Side-chain swaps in a minibinder against a HicA-family toxin

The starting design was a helical minibinder of 90 residues, modelled with its third and fourth helices against a bacterial addiction module toxin of the HicA family.

Target: MIEPLRNVPVRKLIRALERDGFLYRRLKGSQRVYRHPDGRRVVIHYHHGGDTLPAGTLRQILSATNWNEDDLRRLGLIE

Starting design: HSPREQEKIRLRQLIADMEIAYRHAQKVFAHLKKGQEKKAQAEVQKAMGGTKRVQGYVEFFAAIETEEQLESLLRQMKRFIARLKRRLAQ

A model of the two together, with the target as the first chain:
């Protein structure tokens, strides 16, 4: 389920994480760790917000968040 | 319970847990600002006795290295609590 997300800028994914209750801490360089109170954890290499993410990175984010299609729609990432 | 009522139950629980974690984070921050590391650690230990959600945030803010990072975390938690309360009211 990553095809609709291939052209989504990273800033929208970050906003989706924040809307779903993730909080972040900066790591070294451009990395952020987003943590949810239920234990979910996502590491993001924070670049300029207009960049898109490679398919492998998108798959890792979807696995780490456990977002299904309904979640993606609710969070504004797909229609 | 209806789907909306089930959502309200979940939101009330999450808000309660988040407010507990936020109060612990505030106390940890206040102690660290005063150089009171033992009191800050005692507050972390108190929080580790809470729910899994509270524990998850305690572990996260206990790993904070700077006051700036802790301030950022407090702002983020406050904003998320406010968002949950708005969802509950709607």
């Amino acid at each position: 389920m990553i095809e609709p997300l291939r052209n989504v800028p990273v800033r929208k994914l970050i906003r989706a994480l924040e809307r779903d209750g993730f909080l972040y801490r900066r790591l070294k360089g451009s990395q952020r760790v987003y943590r949810h109170p239920d234990g979910r954890r996502v590491v993001i290499h924070y670049h300029h917000g207009g960049d898109t993410l490679p398919a492998g990175t998108l798959r890792q984010i979807l696995s780490a968040t456990n977002w299904n299609e309904d979640d993606l729609r609710r969070l504004g990432l797909i229609e | 319970h209806s789907p909306r009522e089930q959502e309200k139950i979940r939101l009330r629980q999450l808000i309660a847990d988040m407010e507990i974690a936020y109060r612990h984070a505030q106390k940890v921050f206040a102690h660290l600002k005063k150089g009171q590391e033992k009191k800050a650690q005692a507050e972390v230990q108190k929080a580790m006795g809470g729910t899994k959600r509270v524990q998850g945030y305690v572990e996260f803010f206990a790993a904070i290295e700077t006051e700036e990072q802790l301030e950022s975390l407090l702002r983020q938690m406050k904003r998320f609590i406010a968002r949950l309360k708005r969802r509950l009211a709607q």

On binder helix 3, R53 and Y57 rested on target P37, and Y57 also met target L23 and hydrogen-bonded to the G21 backbone. Binder E59 formed a salt bridge with target R35, while F60 lay across the target's strand residues L23, Y24 and R35. From helix 4, L73 and Q76 covered target L23, F80 sat on target G21, and R83 lay against the like-charged target R19. All structures and binding effects described here, however plausible, were computed rather than measured.

1. Swapping M to W at position 18 weakened predicted binding relative to the current lead, the starting design. The methionine, on helix 1, had no steady contact with the target, and the variant could not be placed with confidence, so the contacts did not explain the loss.

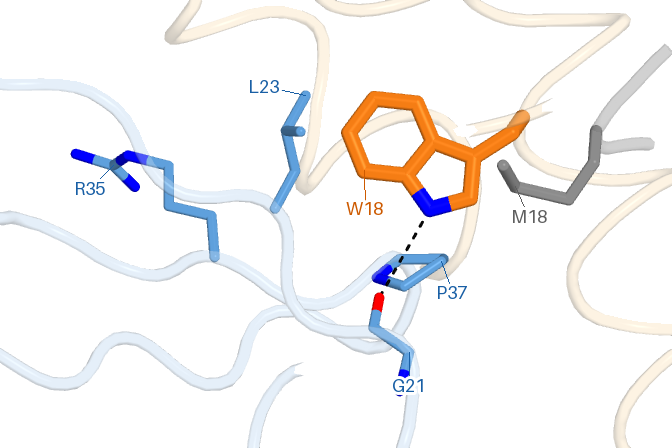
M to W at position 18, with the old side chain in gray, the new one in orange, and target G21, L23, R35 and P37 in blue. These views use one predicted model apiece and draw its polar contacts as dashes; a bond that most other predictions lack is treated as absent in the text.

2. The variant with K to L at position 52, set against the current lead, was a weaker binder in the prediction. This helix 3 lysine made no lasting target contact, and the leucine variant had no reliable pose, leaving the cause unclear.

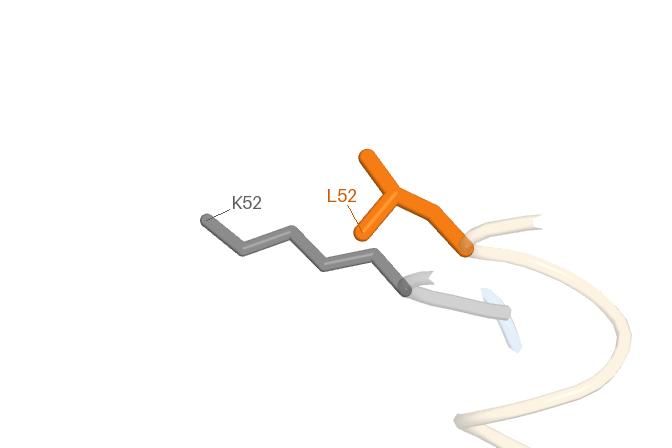
K to L at position 52, with no target residue near enough to draw.

3. With F to Q at position 60, computed affinity fell sharply. The phenylalanine had covered target L23, Y24 and R35, whereas the glutamine variant found no convincing placement. A polar amide was probably a poor substitute on the nonpolar parts of those side chains.

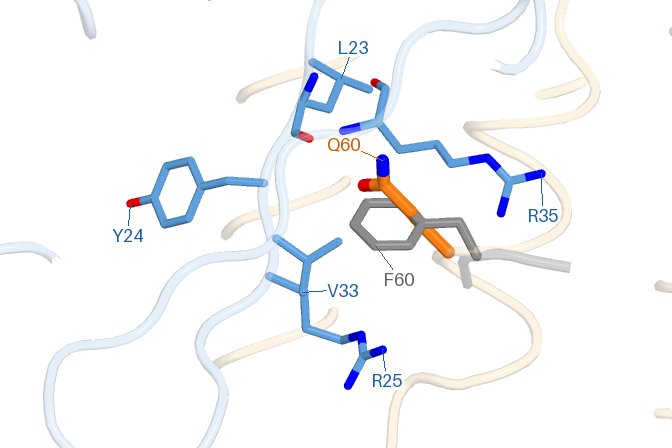
F to Q at position 60, overlaid on the earlier pose beside target L23, Y24 and R35.

4. The expected effect of F to D at position 60 was strongly detrimental. Aspartate might in principle have paired with target R35, but no dependable complex emerged. Replacing the ring with a short, charged group likely sacrificed hydrophobic contact and made the site costly to bury.

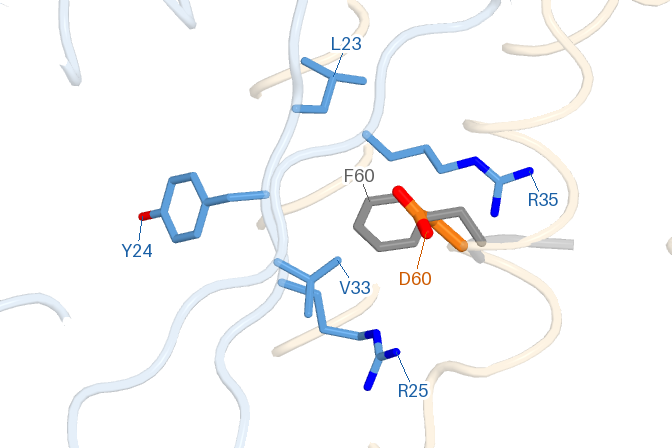
F to D at position 60, overlaid on the earlier pose beside target L23, R25 and R35.

5. Comparing Q to L at position 69 with the current lead, the predicted advantage went to the lead. This helix 4 glutamine had only grazed target R25 and R26, and the variant's pose was uncertain. A polar side chain may suit the neighbourhood of these arginines better than leucine.

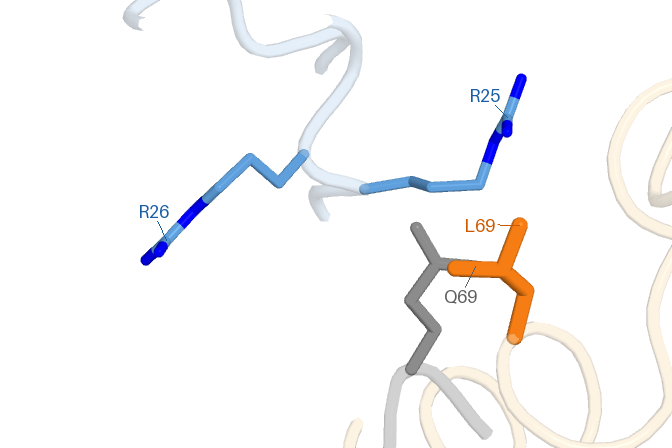
Q to L at position 69, with target R25 and R26.

6. Swapping Q to F at position 76 was expected to weaken the complex greatly. The glutamine had lain against target L23 and Y24 and hydrogen-bonded to the Y24 backbone. A phenyl ring cannot make that bond, which may be why the variant had no well-defined binding mode.

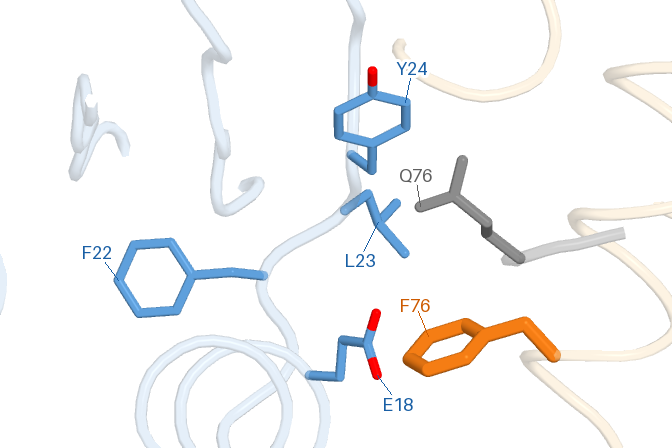
Q to F at position 76, with target E18, F22, L23 and Y24.

7. Changing F to T at position 60 left modelled binding much weaker than in the current lead. No trustworthy pose replaced the ring's contacts with target L23, Y24 and R35. Threonine was presumably too small and polar for this site.

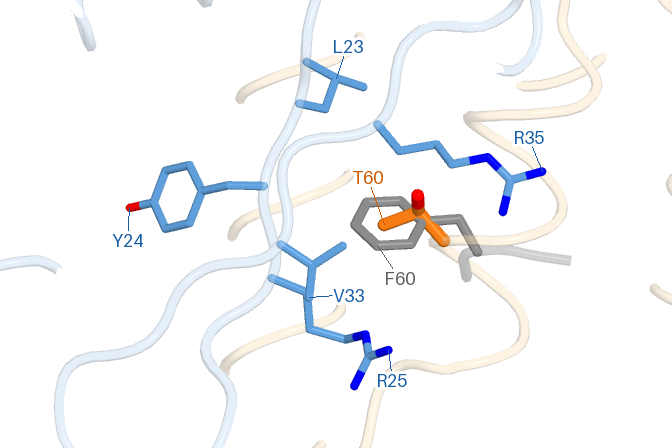
F to T at position 60, superimposed on the earlier pose near target L23, Y24 and R35.

8. The variant with F to W at position 80 was predicted to be a far weaker binder than the current lead. The phenylalanine had rested on target G21, where the absence of a side chain allows a close approach to the loop backbone. The larger indole may not have fitted, though the variant's placement was too uncertain to confirm this.

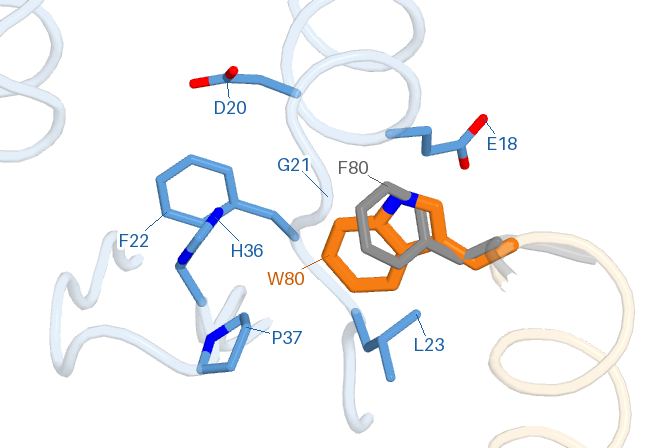
F to W at position 80, overlaid on the earlier pose near target D20, G21 and F22.

9. With Q to V at position 76, predicted affinity dropped steeply. Valine is shorter than glutamine and its side chain cannot hydrogen-bond to the backbone of target Y24. The variant lacked a clear pose, plausibly from losing both reach and polarity.

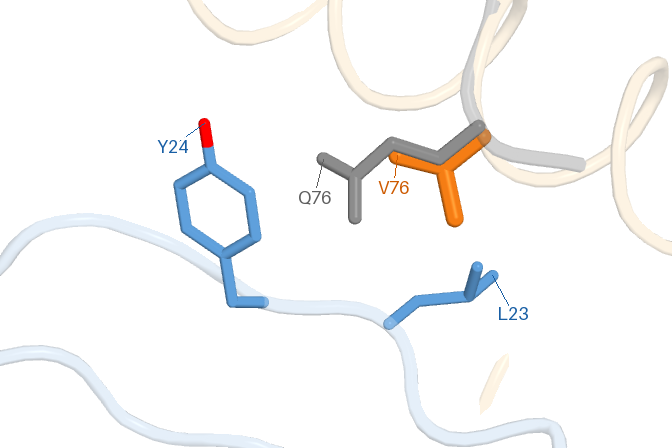
Q to V at position 76, superimposed on the earlier pose with target L23 and Y24.

10. The computed effect of Q to R at position 76 was severely detrimental. Arginine can donate hydrogen bonds, yet it gave no credible complex. The contact with the target Y24 backbone seemed to need glutamine's size and neutrality, and nearby target R25 may have disfavored a positive charge.

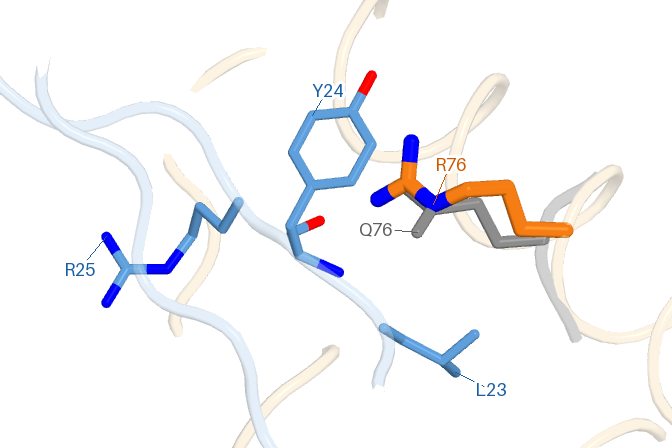
Q to R at position 76, overlaid on the earlier pose with target L23, Y24 and R25.

11. Between Q to I at position 76 and the current lead, the prediction heavily favored the lead. Isoleucine offered nonpolar surface for target L23 and Y24, but the variant could not be positioned reliably. As with phenylalanine and valine, hydrophobicity apparently did not make up for the hydrogen bond.

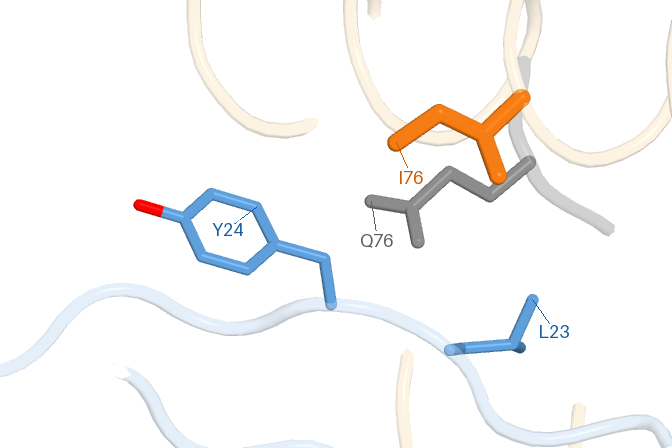
Q to I at position 76, with target L23 and Y24.

12. Swapping S to G at position 72 was expected to weaken the complex. The serine had only brushed target Y24, and the variant's placement was unresolved. Glycine's flexibility may have loosened helix 4 next to binder L73 and Q76.

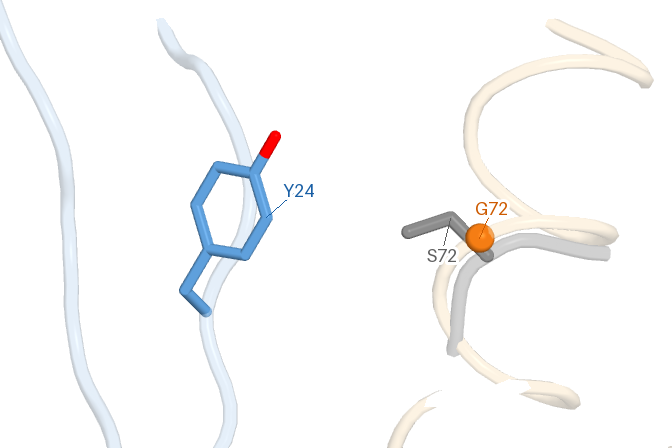
S to G at position 72, with target Y24.

13. Changing M to F at position 77 greatly weakened predicted binding relative to the current lead. The methionine, on helix 4, had just reached target L23, while the variant had no firm pose. A rigid ring may have crowded a space that tolerated a flexible chain.

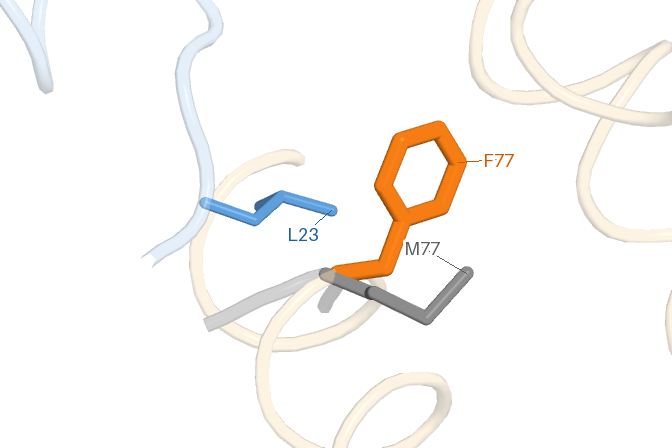
M to F at position 77, with target L23.

14. The variant with F to I at position 60, set against the current lead, was a far stronger predicted binder and became the new lead. The pose shifted: where phenylalanine had met target L23, Y24 and R35, isoleucine lay against R35, H36 and P37. Binder R83 also gained a salt bridge with target E18. A compact hydrophobic side chain probably let the helices seat better. Smaller size or branching alone seemed insufficient, given the losses with glutamine, aspartate and threonine.

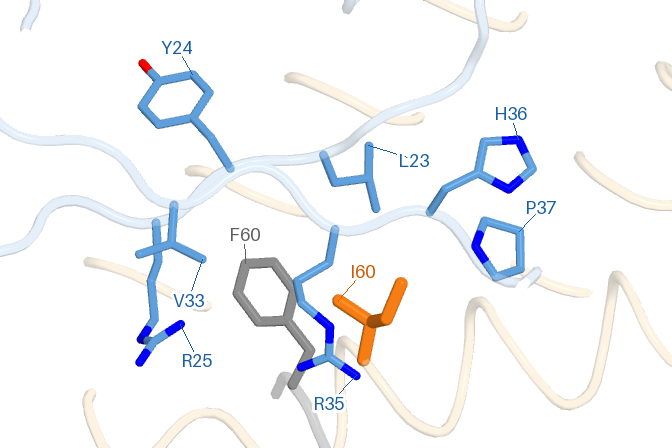
F to I at position 60, with target L23, Y24, R35, H36 and P37.

15. With R to Y at position 83, modelled affinity rose, and this variant, which kept I60, became the current lead. The arginine had contacted target R19 and paired with target E18. Tyrosine gave up the salt bridge but stayed against R19. A neutral aromatic ring likely made a better neighbour for that arginine than another positive charge.

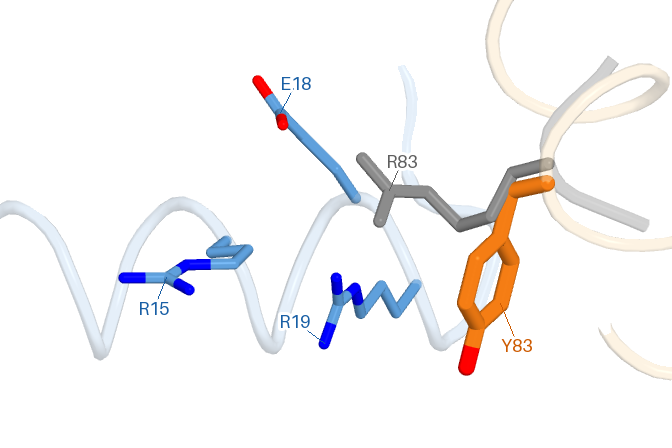
R to Y at position 83, with target R15, E18 and R19.

16. Essentially no effect on affinity was expected from I to G at position 64, and the swap was not carried forward. Both residues, in a binder loop, only skimmed target R25. Binder A63 gained a backbone hydrogen bond to that arginine, Y57 settled against target G21, and I60 reached target L23, but these additions brought no clear predicted benefit.

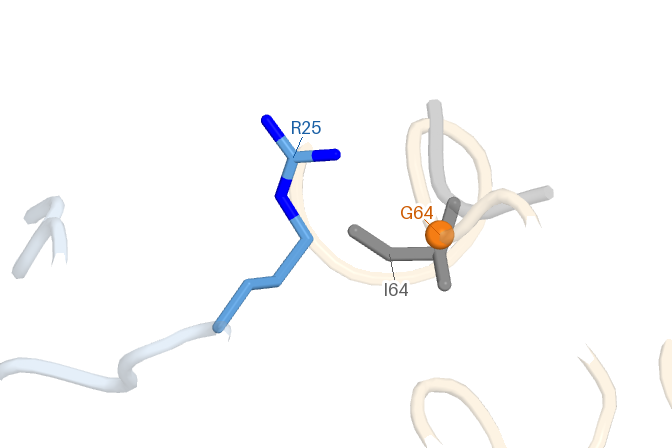
I to G at position 64, with target R25.

17. Comparing G to P at position 56 with the current lead gave the lead a large predicted advantage. The glycine had lightly touched target P37, and the variant yielded no secure pose. Proline probably distorted helix 3 just ahead of binder Y57 and I60.

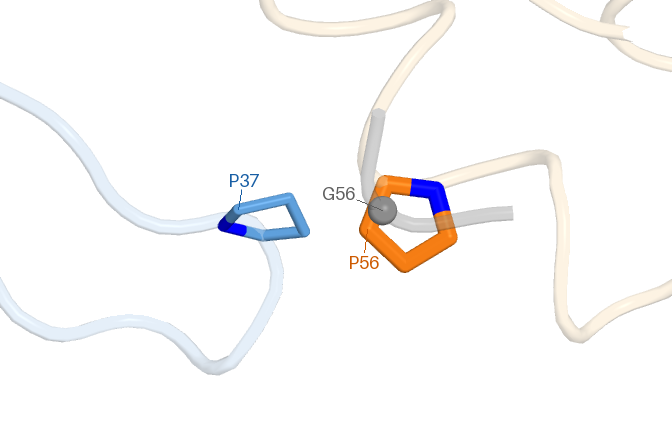
G to P at position 56, with target P37.

The best design overall combined F to I at position 60 with R to Y at position 83. Its interface was modelled with confidence, and it was predicted to bind far better than the start.

Final design: HSPREQEKIRLRQLIADMEIAYRHAQKVFAHLKKGQEKKAQAEVQKAMGGTKRVQGYVEIFAAIETEEQLESLLRQMKRFIAYLKRRLAQ

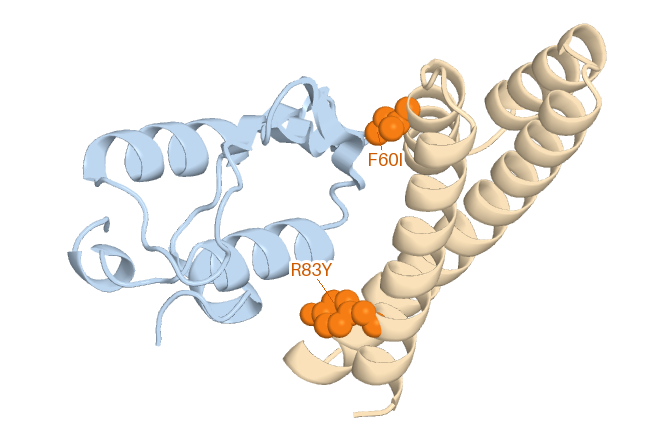
The final complex, with the target in pale blue, the binder in pale orange, and the changed side chains, I60 and Y83, as orange spheres.

The predictions favored a binder that surrounded target L23 with Y57, L73, Q76 and M77 and made hydrogen bonds to the target backbone: Y57 to G21, Q69 to R26 and Q76 to Y24. Glutamine at position 76 outperformed every replacement tried. Position 60 did best with a compact hydrophobic isoleucine against target R35, H36 and P37. Position 80 suited phenylalanine over target R19, D20 and G21, and position 83 a neutral tyrosine beside target R19. The predictions argued against polar or charged residues at 60, bulkier rings at 77 and 80, leucine at 69, and helix-disrupting swaps such as proline at 56 or glycine at 72. Even without steady target contacts, positions 18 and 52 fared worse with tryptophan and leucine, respectively.